# Nanobody design against a Haladaptatus DUF7344 domain

The site on this Haladaptatus DUF7344 domain-containing protein posed a mixed chemical problem. Its largely helical surface set tryptophans and tyrosines among acidic side chains, beside a loop with accessible backbone. A nanobody had to cover the rings while accommodating the charges. All structures and binding effects here were predicted computationally, and none was an experimental finding.

Target sequence: MARDTEDTLYDILLDPSLDDDVYRALASRRRRYAVYALMEWDRVSMDELADVLTGWLYASEYRMATPDDRNRLITELRHEHVHMLRKAGLAGYDSSGDGLVLPELAYPVARLLRWARRNEYPN

Starting nanobody: QVQLQESGGGLVQAGGSLRLSCAASGRTKRLLLMGWFRQAPGKEREFVATIDRILDTIYYTDSVKGRFTISRDNAKNTVYLQMNSLKPDDTAVYYCAAAYSAIGGVRFASGYDYWGQGTQVTVSS

The predicted pose of the binder on its target:
């Protein structure tokens, strides 16, 4: 990994504002991709997020995702992933309660996410 | 409602290069996928390459890996296909395709909602 003083992984990971909740939330590719979608669009509905994640998860497969695949993902999002993202400060509900918004991120968290997005490998 | 306009096709000798462009207009802010399919005479339309908006994840069909490069310009909603080391077997009409979702799979034409009119690429021996 190339080093420079602004974006080295070493400098990012030593920041004390990167607590356990952030690391737990980002341990899942599904949660990371959800955050990247929020970074791209600032706001996504739950349906948009499910469509994007379903497609991404099945992108390398030689079959299309089914409606059942999507419904399982929506269930996982609502029952697990959104909770973990909110606890870590990586997502919030919009004013309607139907969608997610990207909250204001602490600078070290934003640095980690930019690095992770740049270095994310497809499945 | 999205409209796609291809350009850059033409006639080229084997071993040569061409660069295709596809500009998207209309409701483009939430387009997730933009990519390329091709159809040779007498054959079914086949997947060539696609790029996603969120990670710039790139997918190629095997026969073009190492020779073709897809890229994207977010500011212009334009994707490019740089085609190097062209072979006669690359001769086809190339279609730009776009989708709001990858639910139908990135490699299947049925997963794309919008299509351009196509641009002819002809590679002579």
């Amino acid at each position: 990994m190339a080093r420079d003083t602004e974006d080295t992984l070493y400098d990012i990971l030593l920041d004390p504002s990167l607590d356990d909740d952030v690391y737990r939330a980002l341990a899942s590719r599904r949660r990371r991709y959800a955050v990247y979608a929020l970074m791209e669009w600032d706001r996504v509905s739950m349906d948009e997020l499910a469509d994007v994640l379903t497609g991404w998860l099945y992108a390398s497969e030689y079959r299309m995702a089914t409606p059942d695949d999507r419904n399982r993902l929506i269930t996982e999002l609502r029952h697990e992933h959104v909770h973990m993202l909110r606890k870590a400060g990586l997502a919030g509900y919009d004013s309607s309660g139907d969608g997610l918004v990207l909250p204001e991120l602490a600078y070290p968290v934003a640095r980690l996410l930019r690095w992770a997005r740049r270095n994310e490998y497809p499945n | 409602q999205v409209q796609l306009q291809e350009s850059g096709g033409g006639l080229v000798q084997a071993g040569g290069s061409l660069r295709l462009s596809c500009a998207a207009s209309g409701r483009t802010k939430r387009l997730l996928l933009m990519g390329w399919f091709r159809q040779a005479p007498g054959k079914e339309r086949e997947f060539v390459a696609t790029i996603d908006r969120i990670l710039d994840t790139i997918y190629y069909t095997d026969s073009v890996k190492g020779r073709f490069t897809i890229s994207r310009d977010n500011a212009k909603n334009t994707v490019y296909l740089q085609m190097n080391s062209l072979k006669p077997d690359d001769t086809a009409v190339y279609y730009c395709a776009a989708a709001y979702s990858a639910i139908g799979g990135v490699r299947f034409a049925s997963g794309y909602d919008y299509w351009g009119q196509g641009t002819q690429v002809t590679v002579s021996s």

Residues were numbered sequentially along each chain, without an antibody numbering scheme. Each round modified the parent sequence, meaning the best design up to that point.

Round 1. L55M changed a CDR2 leucine that lay against target Y33, Y36, R117 and E120. Seemingly, predicted affinity was lower than the parent's, and the substitution was dropped. Methionine kept the other contacts but lost R117, while binder I103 lost target T54. The flexible chain may have fitted these surroundings less snugly than branched leucine.

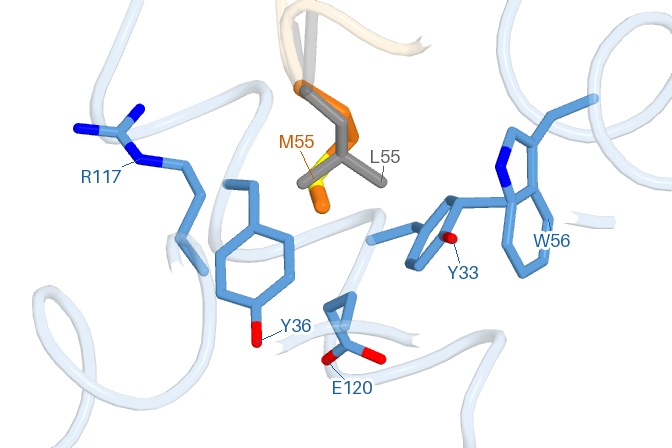
L55M with target Y33, Y36, W56, R117 and E120, showing the old side chain in gray, the new in orange and target residues in blue. Each close-up shows one of several predicted models, with close polar atoms joined by dashes; a bond that most other predictions lack is treated as absent in the text.

Round 2. R30N was paired with S101D. In CDR1, R30 had rested on target W41, hydrogen-bonded to the R43 backbone and formed a salt bridge with E48; in CDR3, S101 had touched target D51. The predicted binding verdict was strongly unfavorable, and both were discarded. No reliable pose emerged. Asparagine lacked arginine's reach and charge, and aspartate may have repelled D51, but their effects were not separated.

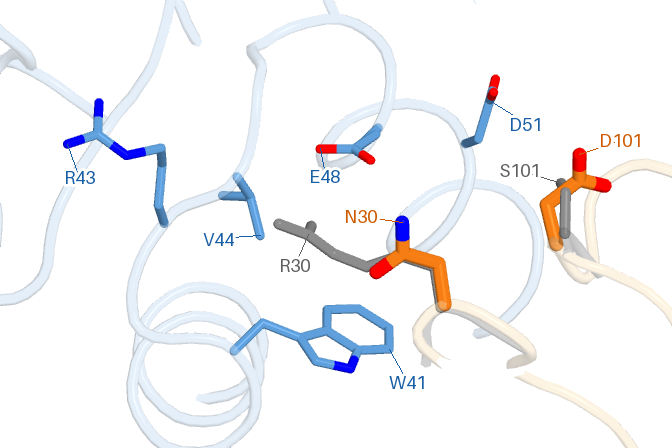
R30N and S101D laid onto the earlier pose, with target W41, R43, E48 and D51.

Round 3. F108Y added a hydroxyl to a CDR3 ring that contacted target Y62, R63 and M64. Modelled binding was essentially unchanged, so F108 stayed. Tyrosine preserved those contacts and added a hydrogen bond to the Y62 backbone, which perhaps only repaid the cost of displacing water.

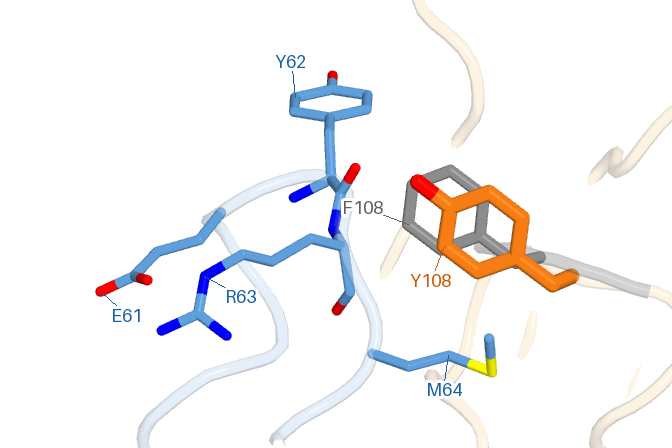
F108Y with target E61, Y62, R63 and M64.

Round 4. R53W replaced a CDR2 arginine that met target W41 and formed a salt bridge with E40. The variant was predicted to be far worse than the parent and was rejected. It could not be placed with confidence. The charge pair was no longer possible, and a rigid indole may have been too bulky for this spot.

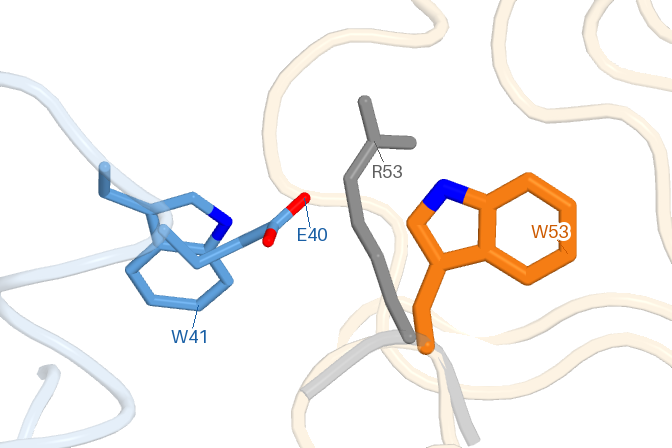
R53W with target E40 and W41.

Round 5. R30M, L32M and G104H came together. R30 had engaged target W41, R43 and E48, L32 in CDR1 had touched V52, and G104 in CDR3 had grazed M64. The set was flagged for a large predicted affinity loss and dropped. The bound arrangement was uncertain. Methionine could not supply R30's polar bonds, though histidine could also have strained the loop.

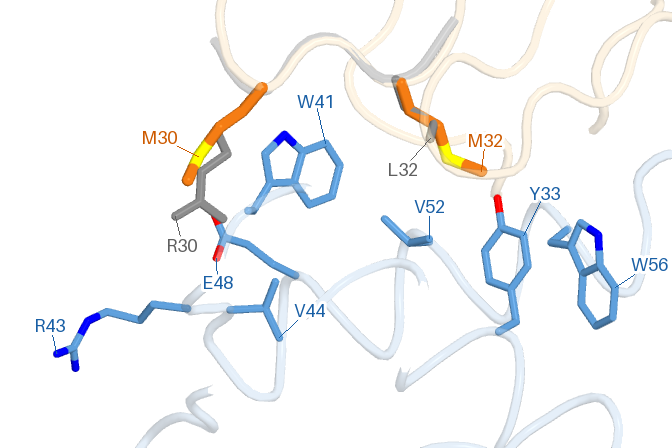
R30M and L32M laid onto the earlier pose, with target W41, R43, E48, V52 and W56.

Round 6. D52E and I54R altered CDR2. Binder D52 had brushed target W56, while I54 sat among Y36, A37, W41 and V52, its backbone hydrogen-bonded to R117. Predicted affinity appeared far lower, and the parent stood. No dependable pose was found. Burying a charge among those nonpolar groups was a plausible cause, although the longer acid may have contributed.

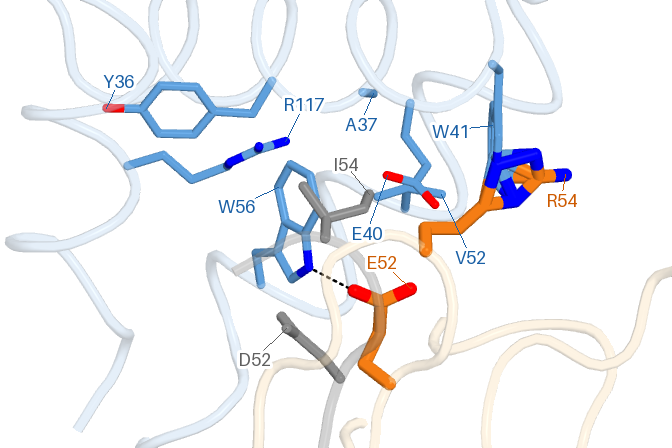
D52E and I54R with target Y36, A37, E40, W41, V52, W56 and R117.

Round 7. R30Q and S101G changed the arginine spanning target W41, R43 and E48 and the serine beside D51. The computed verdict was strongly unfavorable, and neither was kept. The complex lacked a trustworthy pose. Glutamine could not form the salt bridge, and glycine may have loosened CDR3.

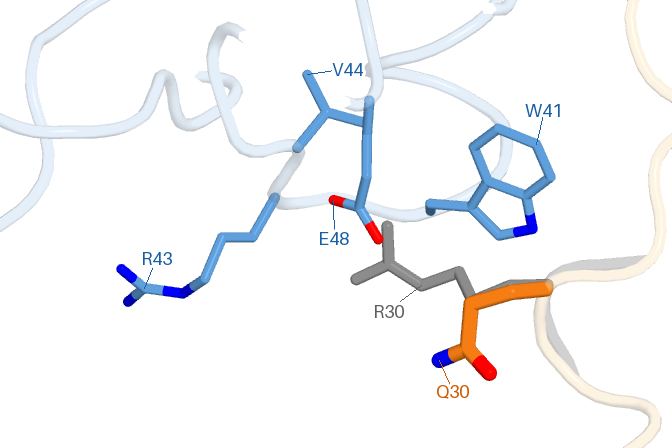
R30Q laid onto the earlier pose, with target W41, R43, V44 and E48.

Round 8. I103A shortened a CDR3 residue that touched target D51, T54 and R70 and shared a backbone-to-backbone hydrogen bond with A65. Predicted binding was improved, and this became the parent sequence. Alanine retained only the backbone bond. Isoleucine had probably been an awkward, greasy occupant of a polar neighborhood.

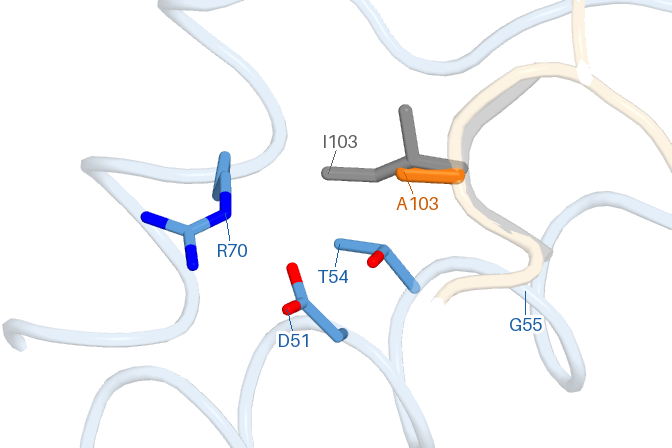
I103A with target D51, T54, G55 and R70.

Round 9. L31Y and L32Y put rings into CDR1, where L31 had skimmed target W41 and L32 had contacted V52. Against the parent, the prediction was worse, so both leucines stayed. Y31 remained peripheral, while Y32 kept V52 and hydrogen-bonded to target Y33. Binder K29, however, lost its backbone bond to W41, suggesting that the added bulk had shifted the loop.

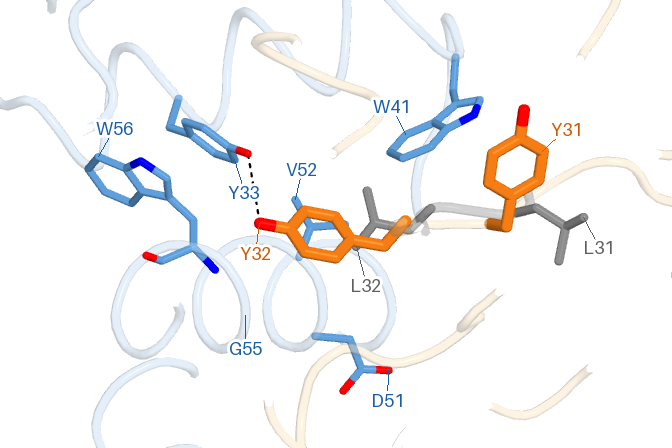
L31Y and L32Y with target Y33, W41, V52 and W56.

Round 10. K29P accompanied R107K. The K29 backbone in CDR1 had bonded to target W41, and R107 in CDR3 had both leaned on and hydrogen-bonded to Y62. The prediction flagged a large affinity loss, and the pair was discarded. Lysine preserved both interactions and binder I54 gained target W56, but P29 made no lasting contact. Proline, which restricts the backbone and lacks an amide hydrogen, was the likelier cause.

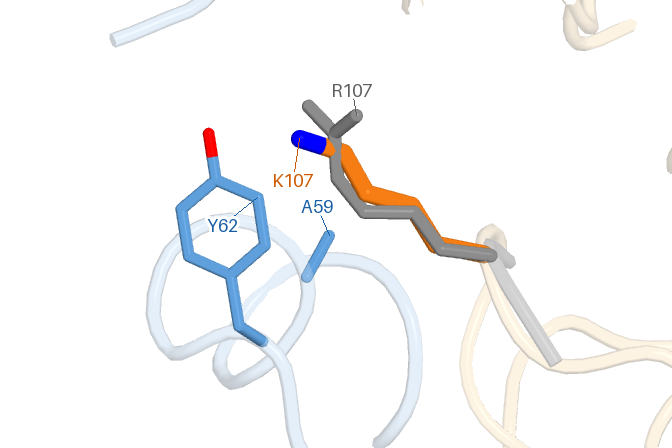
R107K with target A59 and Y62.

Round 11. Y100R and R107H changed CDR3, where Y100 had no stable target contact and R107 engaged target Y62. Modelled affinity seemed higher, and both were carried forward. H107 stayed against Y62 but now hydrogen-bonded to the A59 backbone, while R100 made no consistent contact. The compact ring may have suited this edge, or the arginine may have complemented the acidic target at a distance.

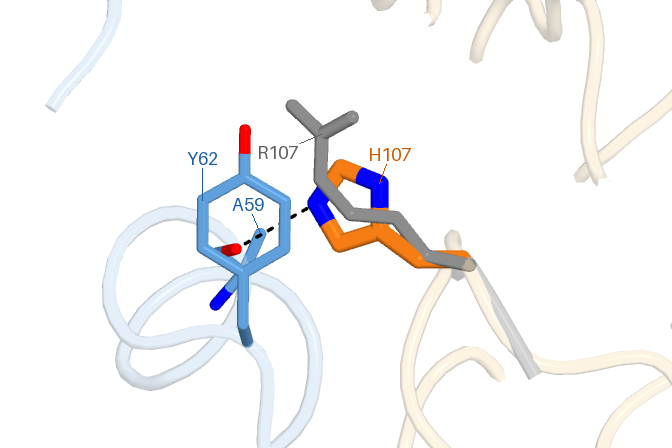
R107H with target A59 and Y62.

Round 12. R30V alone replaced the arginine that engaged target W41, R43 and E48. The predicted verdict was strongly unfavorable, and R30 was retained. Valine only grazed W41 and made neither polar bond; binder I54 also lost target V52, although A103 gained D51. This single substitution supported R30 as an anchor, consistent with rounds 2, 5 and 7.

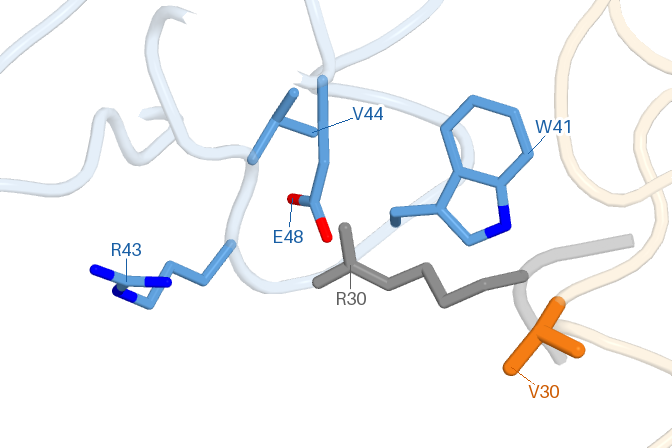
R30V with target W41, R43, V44 and E48.

Round 13. D52R was combined with G105E. Binder D52 by then hydrogen-bonded to target Y33, and G105 in CDR3 lightly touched R63 and M64. Computed binding was severely impaired, and the parent stood. No convincing pose resulted. Either a large, oppositely charged residue at 52 or a side chain at 105 could have disturbed the fit.

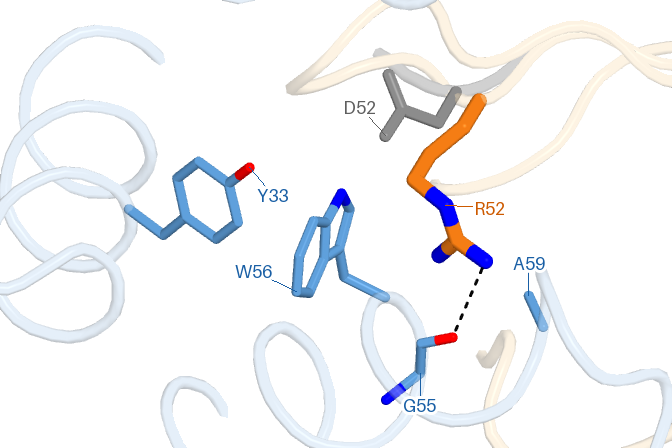
D52R with target Y33, G55, W56 and A59.

Round 14. L32I, L55M and A102S spanned all three CDRs. L32 had contacted target W41 and V52, L55 had met Y33, Y36 and E120, and A102 had rested on G55. The variant was predicted to be better and became the parent. I32 exchanged V52 for W56, M55 added W56, and S102 hydrogen-bonded to the backbone of G55 and W56. Binder D52 switched its bond from Y33 to W56, I54 gained E40 and W56, and R53 lost E40, salt bridge included. Gathering around W56 may have explained the gain. Since L55M alone had been unfavorable, its effect either depended on context or was outweighed.

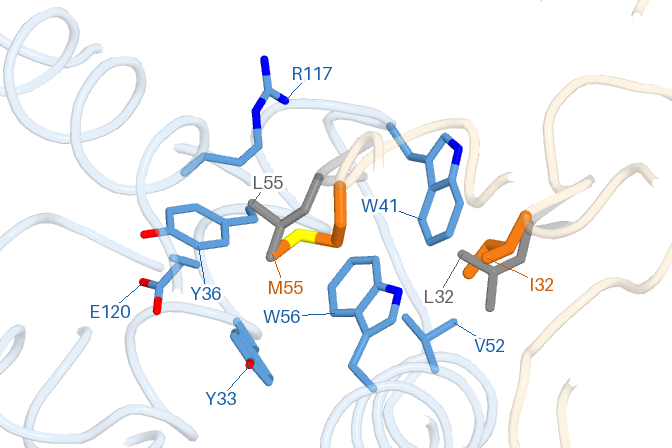
L32I and L55M with target Y33, Y36, W41, V52, W56 and E120.

Round 15. I54Q, R100W and A103W were introduced together. I54 had lain against target E40 and W56, R100 had brushed V52, and A103 had bonded to the A65 backbone. A large affinity loss was predicted, and all were dropped. The pose was unresolved. Crowding at 103 would fit round 8, but the polar glutamine or the other tryptophan could also have been responsible.

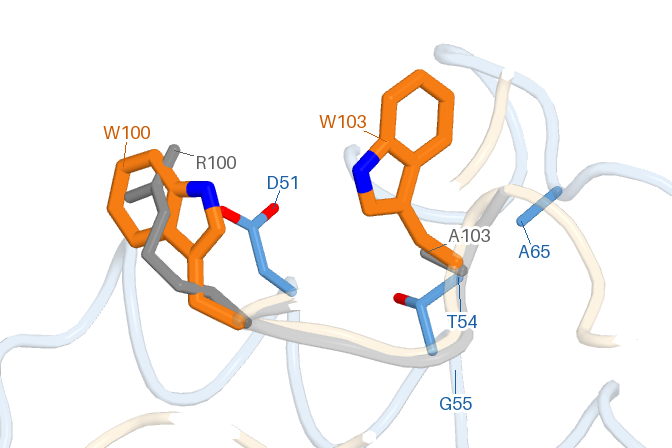
R100W and A103W laid onto the earlier pose, with target D51, T54, G55 and A65.

Round 16. I32L restored leucine where isoleucine touched target W41 and W56. Predicted affinity seemed about the same, so I32 stayed. Leucine kept only W56. Elsewhere, binder R53 regained its E40 salt bridge, R30 and I54 added contacts with E48 and Y36, and H107 lost a bond it had by then formed to the Y62 backbone. The tie suggested that round 14 owed more to its other substitutions.

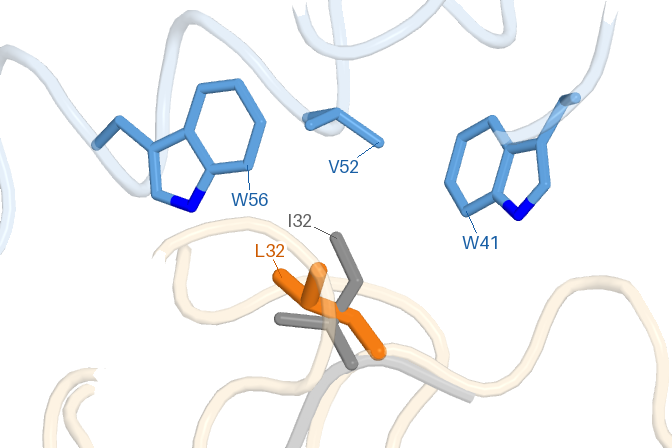
I32L with target W41, V52 and W56.

The best design was that of round 14, carrying L32I, L55M, Y100R, A102S, I103A and R107H. It had a confidently modelled interface and was predicted to bind far better than the starting nanobody.

Final nanobody: QVQLQESGGGLVQAGGSLRLSCAASGRTKRLILMGWFRQAPGKEREFVATIDRIMDTIYYTDSVKGRFTISRDNAKNTVYLQMNSLKPDDTAVYYCAAARSSAGGVHFASGYDYWGQGTQVTVSS

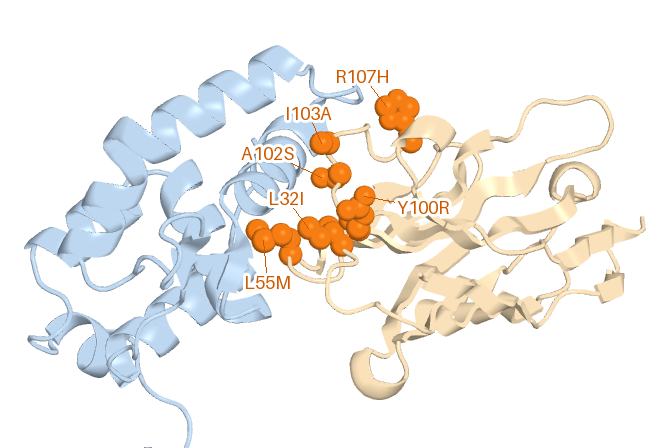
The final complex, with the target in pale blue, the binder in pale orange and the side chains that differ from the start as orange spheres.

The predictions favored a CDR1 anchored by R30, whose long, cationic side chain reached target W41, R43 and E48, with K29 bonding through its backbone to W41. They favored aliphatic side chains at binder positions 32, 54 and 55 around target W56 and the neighboring aromatics, with D52 as a hydrogen-bond partner. In CDR3, the preferred design had small residues at 102 and 103 bonding to target backbone, and rings at 107 and 108 against target Y62 to M64.

The clearest changes to avoid were losing R30 and placing tryptophan at 53. Proline at 29, tyrosines at 31 and 32, charged or polar residues at 54, and replacements for D52, S101, G104 or G105 were disfavored only in combinations, so their individual costs remained uncertain. Extra contacts alone did not ensure better predicted binding.